# Designing a minibinder against cerato-platanin

The starting design is a helical minibinder of 69 residues with no reliably predicted position on its target, cerato-platanin from Orbiliaceae. All structures and binding effects described here are computed, not measured.

Target sequence: MQLTSVLTLLVASVSASQLRWDTNYNDAASIPLVNIACSDHTNGFITKYHFPRTANTQQLRTKLQPGVHFAARDVTWAVDKNCGQCWLAKSTDGKRSAYFTTIDHADGTIVAGQEMFKALSAHGTTSEGVLTVYIYDQPRSKCWKS

Starting binder: MSEFLRWQRRRLPRARAVVRRNGGNPRAERLVRRAERLLDEAERRGVDSDSVRRSFFALLYAIYREARQ

A model of the two together, with the target as the first chain:
Amino acid sequence: MQLTSVLTLLVASVSASQLRWDTNYNDAASIPLVNIACSDHTNGFITKYHFPRTANTQQLRTKLQPGVHFAARDVTWAVDKNCGQCWLAKSTDGKRSAYFTTIDHADGTIVAGQEMFKALSAHGTTSEGVLTVYIYDQPRSKCWKS
Amino acid sequence: MSEFLRWQRRRLPRARAVVRRNGGNPRAERLVRRAERLLDEAERRGVDSDSVRRSFFALLYAIYREARQ
């Protein structure tokens, strides 16, 4: 088998990414949905779930599978098909993992809450400020209830 | 300033830092300034509309796309 068969690279689909944290994405945080990139419009959550414009991320969280975290990443705006994309993040040693779904725009890194950051930290802390993680594309059903 | 505009304005220093880390592309720098002017105008007029939101996120997307060119 060649070293880098397309299938092997695509199956491994390993994207080394930087993970940072912001308390705005904490599991208990409550941000008005109109403030995030995936707000309304074609692929935004207000539209998808028929929320009032006063809804917040806690109401959105009721649509998630248990244990899934919100994060910001490469989503541009509510027309972006990546709104609500589901990912599995793994620590570089493979020992820790967390599911996250993208709801907001970030600078090309993954910005999640402290809970997800701690789950991927070898020390269970946020003091590193940034971690390297691998992310794996997942079916939306792994992040969202149907 | 509305909570929305305040929240979105915090994105601009991050975007500018990304532009600089990727070589300071002049087109990306111009887009950052355009996004800043959009927010300044919206703040001056007290406007938080769907049009302002669409325009701002379109600019933010363009900034990051240009910065990575």
């Amino acid at each position: 088998m060649q070293l880098t068969s397309v299938l092997t690279l695509l199956v491994a689909s390993v994207s080394a990414s930087q993970l940072r944290w912001d308390t705005n994405y904490n599991d208990a945080a409550s941000i008005p949905l109109v403030n995030i990139a995936c707000s309304d419009h074609t692929n935004g959550f207000i539209t998808k779930y028929h929320f009032p414009r006063t809804a917040n991320t806690q109401q959105l969280r009721t649509k998630l599978q248990p244990g899934v975290h919100f994060a910001a990443r490469d989503v541009t705006w509510a027309v972006d098909k990546n709104c609500g994309q589901c990912w599995l993040a793994k620590s570089t040693d493979g020992k820790r993992s967390a599911y996250f779904t993208t709801i907001d725009h970030a600078d090309g890194t993954i910005v999640a809450g402290q809970e997800m950051f701690k789950a991927l930290s070898a020390h269970g802390t946020t003091s590193e400020g940034v971690l390297t993680v691998y992310i794996y594309d997942q079916p939306r059903s792994k992040c969202w209830k149907s | 300033m509305s909570e929305f505009l305040r929240w979105q304005r915090r994105r601009l220093p991050r975007a500018r830092a990304v532009v600089r880390r990727n070589g300071g592309n002049p087109r990306a720098e111009r887009l950052v300034r355009r996004a800043e002017r959009l927010l300044d105008e919206a703040e001056r007029r007290g406007v938080d509309s769907d049009s302002v939101r669409r325009s701002f996120f379109a600019l933010l997307y363009a900034i990051y796309r240009e910065a990575r060119q």

Each trial mutates the current lead, the best binder so far, beginning with this one.

## Trial 1

What does Glu3→Met + Arg14→His + Leu60→Arg do?

Prediction: The variant ranks lower, so the starting design stays. With two mutations in helix 1 and one in helix 3, the binder still has no dependable placement, and contacts cannot explain the drop.

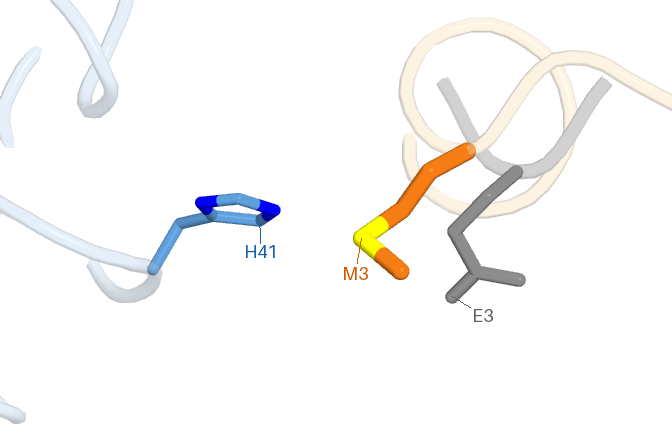
Glu3→Met and target His41, with the old binder laid onto the new pose (old side chain gray, new orange, target residues blue). Each close-up shows one of several predicted models, with close polar atoms joined by dashes; a bond that most other predictions lack is treated as absent in the text.

## Trial 2

How does Glu3→Ser + Asp50→Glu fare?

Prediction: Computed binding goes up, making this the current lead. The binder now settles into place: Glu50 in helix 3 hydrogen-bonds to target His41 and rests against it and Trp77, while Ser3 grazes target Asn35. Glutamate's longer reach may help, but either mutation could be responsible.

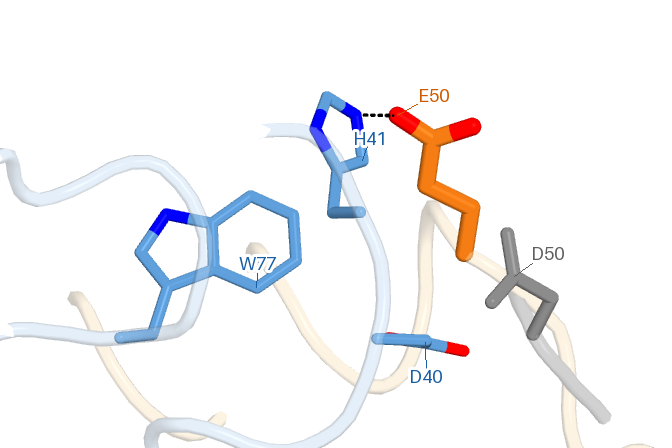
Asp50→Glu with target Asp40, His41 and Trp77.

## Trial 3

What follows from Tyr61→His + Tyr64→Glu in helix 3?

Prediction: The pair is predicted to be deleterious and is dropped. In the current lead, Tyr61 lies against target Thr76 and His105, and Tyr64 against target His105, Ala106 and Asp107. The variant's placement is uncertain, perhaps because position 64 trades a ring for a negative charge near that aspartate.

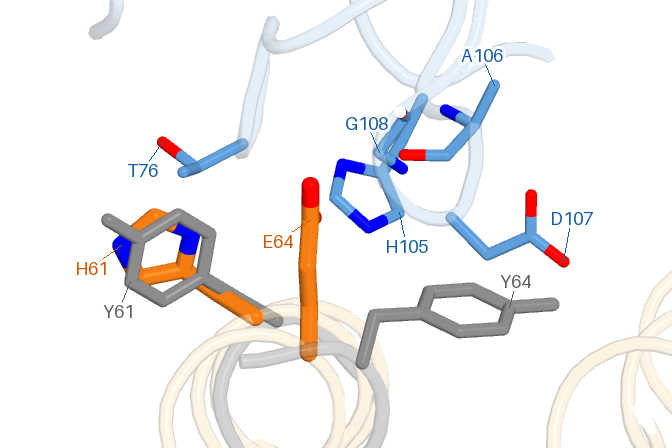
Tyr61→His + Tyr64→Glu with target Thr76 and His105 through Gly108.

## Trial 4

Where does Arg14→Leu + Arg54→Gln rank?

Prediction: It ranks lower than the current lead. Leu14 cannot keep arginine's salt bridge to target Asp22, a plausible cause, whereas Gln54 in helix 3 still touches target Trp77. Binder Arg11 also loses a hydrogen bond to the target's Asn35 backbone.

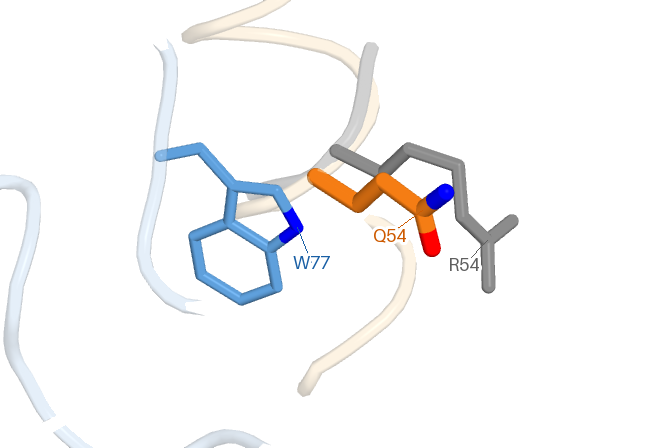
Arg54→Gln with target Trp77.

## Trial 5

What happens with Phe57→Met + Leu60→Phe in helix 3?

Prediction: Computed binding goes down sharply, and neither is kept. Phe57 had nestled against target Ala37 and Trp77, and Leu60 against target His105; now no clear binding mode emerges. Both replacements are hydrophobic, suggesting that shape matters here too.

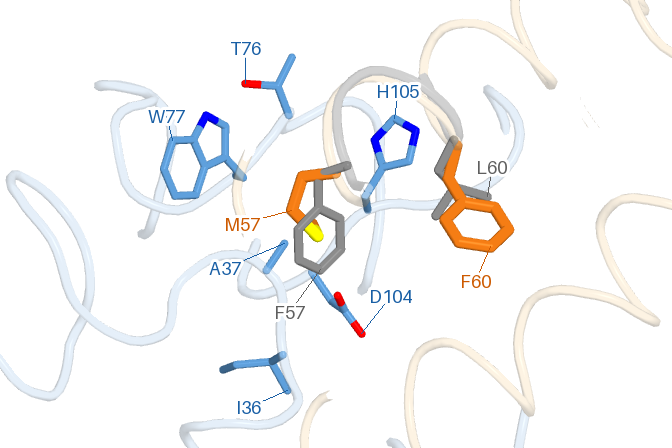
Phe57→Met + Leu60→Phe laid onto the earlier pose, with target residues including Ala37, Trp77 and His105.

## Trial 6

How does Trp7→Phe + Arg14→Lys + Tyr61→His compare?

Prediction: It ranks far higher and becomes the current lead. Each replacement keeps its target partners: Phe7 in helix 1 covers Asn24, Ile31 and Asn35, Lys14 pairs with Asp22, and His61 meets Thr76 and His105.

Elsewhere, binder Arg21 and Arg53 gain salt bridges to target Asp107 and Asp40, respectively, and binder Phe4 leans on target Asn35, although binder Glu50 loses packing. The smaller side chains may let the helices seat better, but no single mutation can be credited.

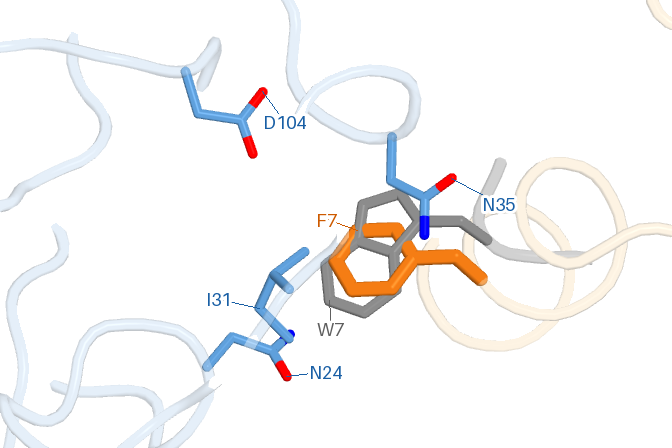
Trp7→Phe with target Asn24, Ile31, Asn35 and Asp104.

## Trial 7

What is the effect of Arg54→Met + Tyr64→Asp?

Prediction: The pair is predicted to be severely damaging and is discarded. Arg54 had touched target Trp77, and Tyr64 the target loop from His105 to Asp107. The variant cannot be placed reliably. As in trial 3, an acid at 64 may both sacrifice packing and repel that loop.

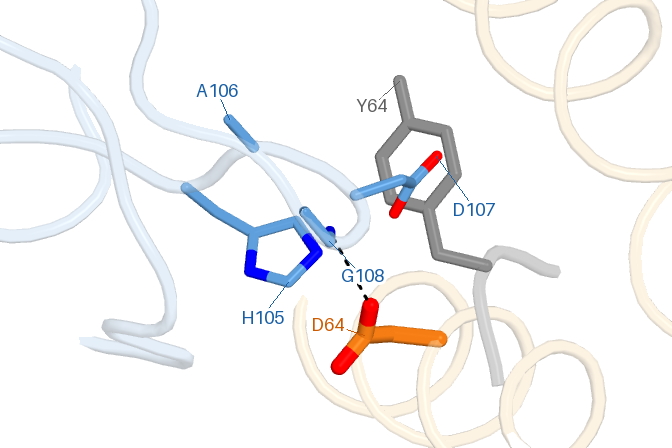
Tyr64→Asp with target His105, Ala106, Asp107 and Gly108.

## Trial 8

What about Arg20→Glu + Asn22→Arg in helix 1?

Prediction: The change is predicted to be roughly neutral, so the current lead stays. Neither original residue holds a lasting target contact, nor does Glu20. Arg22 adds a salt bridge to target Asp107 and a hydrogen bond to its backbone. Extra polar contacts need not pay, possibly because they replace interactions with water.

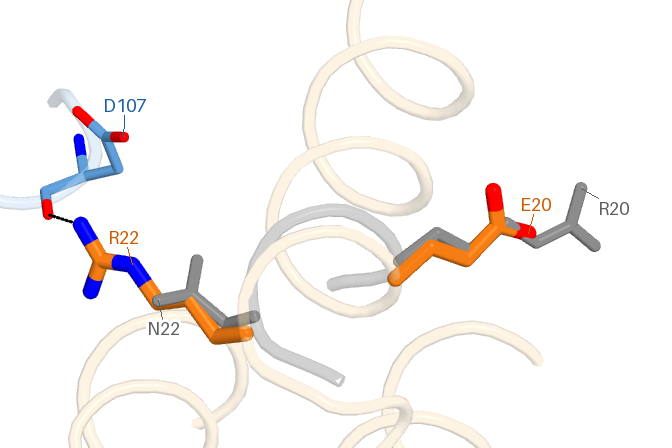
Arg20→Glu + Asn22→Arg with target Asp107.

## Trial 9

How does Asn22→Arg + Tyr64→Asp turn out?

Prediction: It ranks far lower and is set aside. No trustworthy pose remains. Asn22 had no steady partner, and arginine there was tolerated in trial 8, so suspicion falls on losing Tyr64's contact with target His105, Ala106 and Asp107.

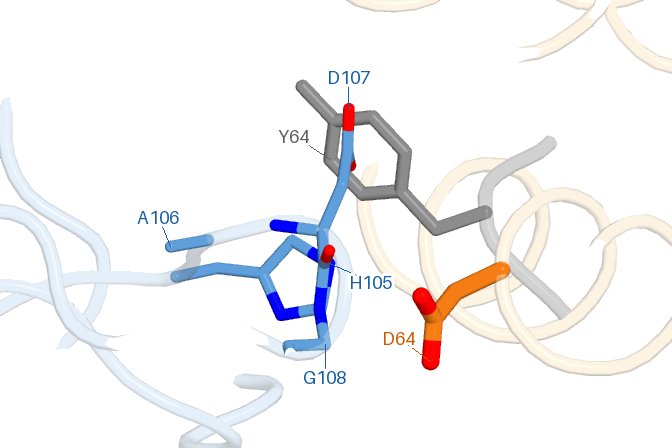
Tyr64→Asp with target residues His105 through Gly108.

## Trial 10

What comes of Gln8→Asn + Arg54→His?

Prediction: The pair is predicted to be advantageous and joins the current lead. Like their predecessors, Asn8 in helix 1 hydrogen-bonds to the target's Asn35 backbone and His54 rests on target Trp77. Some contacts disappear, including binder Arg21's salt bridge to target Asp107, so the contacts do not explain the gain.

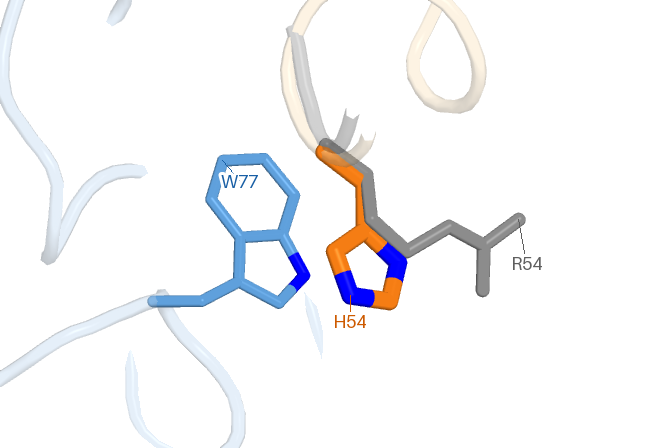
Arg54→His with target Trp77.

## Trial 11

Where does Phe7→Arg + Arg53→Val leave the binder?

Prediction: Computed binding goes down steeply, so the current lead holds. Phe7 had covered target Asn24, Ile31 and Asn35, while binder Arg53 in helix 3 paired with target Asp40 and touched Trp77. Losing either the ring or the salt bridge could explain why the pose becomes uncertain.

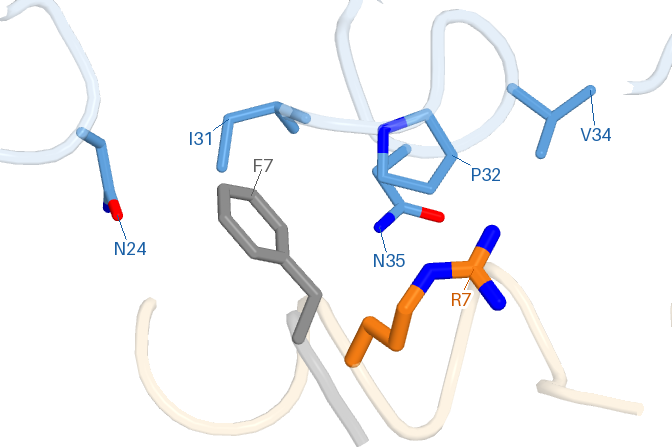
Phe7→Arg laid onto the earlier pose, with target residues including Asn24, Ile31 and Asn35.

## Trial 12

What does Phe4→Val + Arg11→Lys do in helix 1?

Prediction: The variant ranks far lower and is dropped. Lys11 keeps the salt bridge to target Asp104 but lacks arginine's hydrogen bond to the target's His105 backbone. Position 4 trades its backbone hydrogen bond to target Asn35 for packing against target Val34, and binder Phe7 slips off target Asn24 and Ile31 toward Pro32. Either mutation may have shifted the helix.

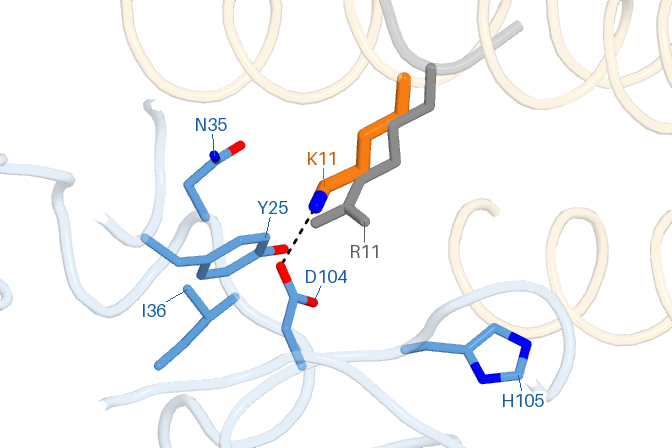
Arg11→Lys with target Tyr25, Asn35, Ile36, Asp104 and His105.

## Trial 13

How does the design respond to Phe7→Arg + His54→Glu?

Prediction: This combination is predicted to be strongly deleterious and is not kept. It removes the rings facing target Ile31 and Trp77, leaving no convincing pose. Arg7 recurs from trial 11, hinting that this patch prefers an aromatic residue, though neither trial isolates it.

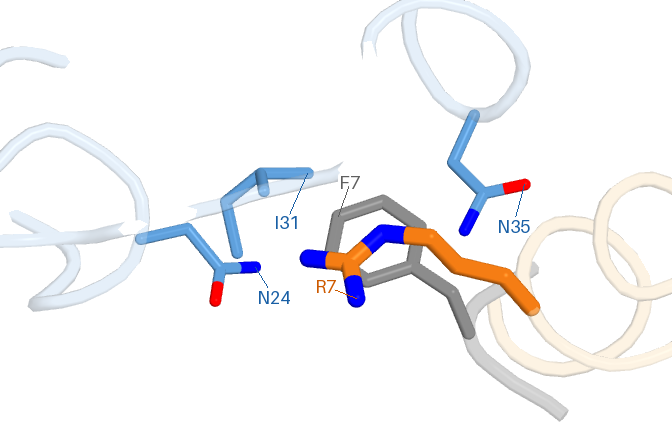
Phe7→Arg with target Asn24, Ile31 and Asn35.

## Trial 14

What results from Arg11→Tyr + Leu60→Ser?

Prediction: Computed binding goes far down, and the current lead stays. Tyrosine cannot reproduce Arg11's salt bridge to target Asp104, and serine offers little of Leu60's nonpolar surface to target His105. Either loss might account for the variant's unresolved placement.

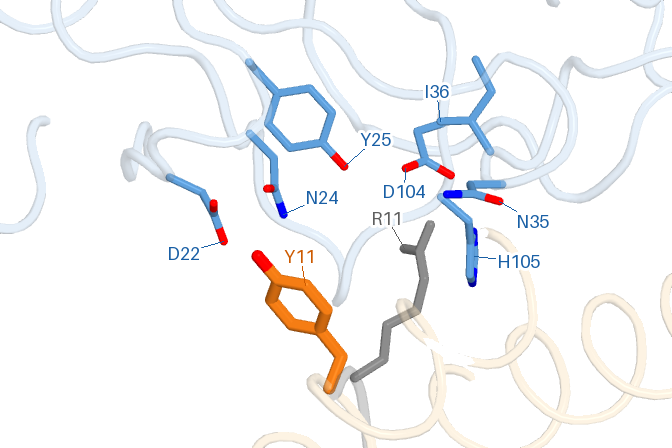
Arg11→Tyr laid onto the earlier pose, with target residues including Asp104 and His105.

## Trial 15

How does Phe4→Trp + Glu50→Pro + Arg53→Leu fare?

Prediction: It ranks far lower and is discarded. The original residues made polar contacts with target Asn35, His41 and Asp40, respectively; the variant has no reliable pose. Proline and leucine lack polar side chains, and tryptophan adds bulk, so several causes are plausible.

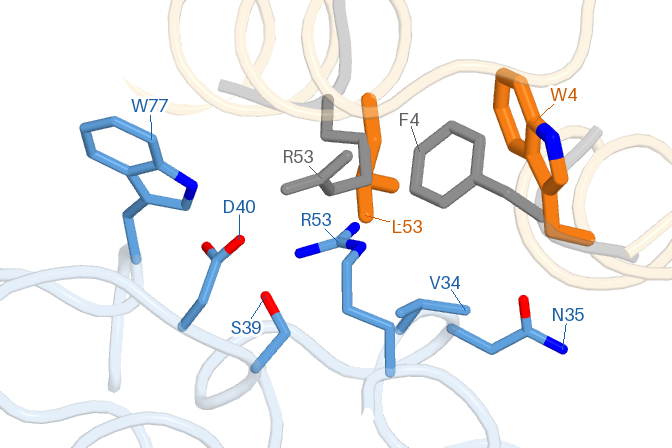
Binder Phe4→Trp + Arg53→Leu with target residues including Asn35, Asp40, Trp77 and the target's own Arg53.

## Trial 16

What happens with Glu50→Lys + Tyr64→Leu?

Prediction: The pair is predicted to be highly damaging and is left behind. Lys50 gives up the hydrogen bond to target His41 and lies against target Asp40, near the target's positively charged Arg53. Leu64 retains only target His105 of tyrosine's partners. Salt bridges to target Asp22 and Asp40 also vanish, so both charge and packing may contribute.

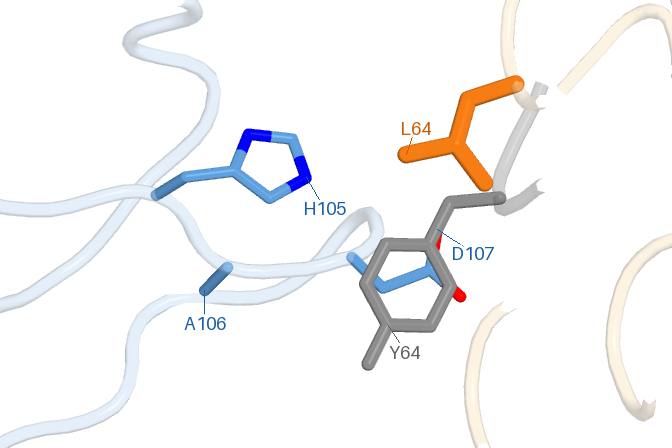
Tyr64→Leu with target His105, Ala106 and Asp107.

## Trial 17

Where does Glu50→Leu + Arg68→Asp rank?

Prediction: It ranks far lower than the current lead. Leu50 only brushes target Asp40, His41 and Trp77, without glutamate's hydrogen bond. At the end of helix 3, Asp68 loses arginine's hydrogen bond to the target's Asp107 backbone. Either missing bond could matter.

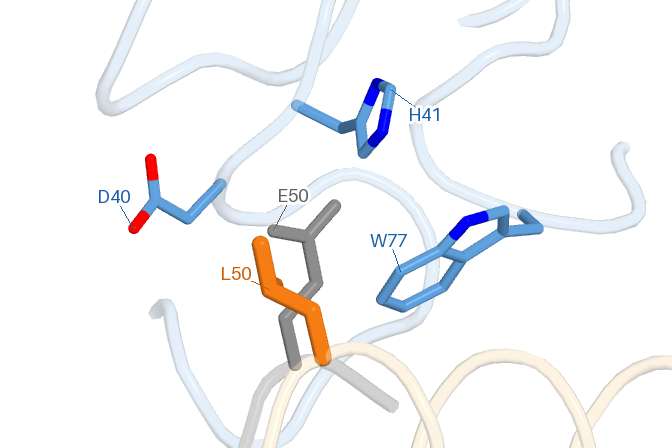
Glu50→Leu with target Asp40, His41 and Trp77.

## The final design and what the target wants

The best design comes from trial 10 and ranks far higher than the start, with a confidently predicted interface. It carries Glu3→Ser + Trp7→Phe + Gln8→Asn + Arg14→Lys + Asp50→Glu + Arg54→His + Tyr61→His.

Final binder: MSSFLRFNRRRLPKARAVVRRNGGNPRAERLVRRAERLLDEAERRGVDSESVRHSFFALLHAIYREARQ

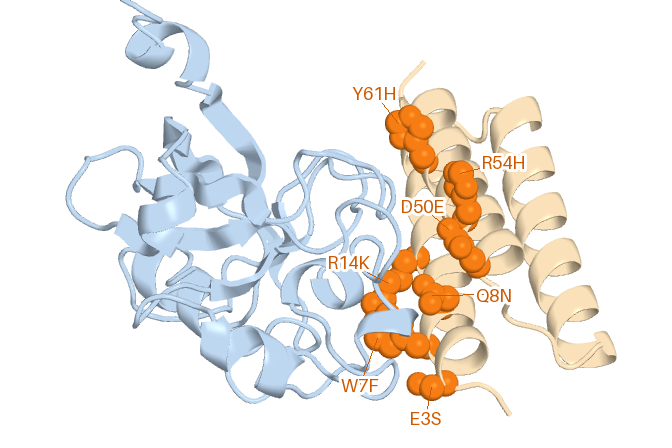
The final complex, with the target pale blue, the binder pale orange and side chains that differ from the start as orange spheres.

Because mutations came in groups, preferences at single positions are inferences. On helix 1, the predictions favor an aromatic residue at 7 against target Asn24, Ile31 and Asn35, with small polar residues at 3 and 8 hydrogen-bonding to that same Asn35. They also favor arginine at 11 for target Asp104 and the His105 backbone, and a positive charge at 14 for target Asp22.

On helix 3, they favor Glu50 for target His41, Arg53 for target Asp40, and Arg68 for the target's Asp107 backbone. Between these, binder His54, Phe57, Leu60, His61 and Tyr64 supply rings and nonpolar surface around target Trp77 and His105.

The predictions disfavor combinations that put an acid at 64 or arginine at 7, reshape positions 57 and 60, or remove the hydrogen bonds made by binder Arg11 to target His105 and Glu50 to target His41.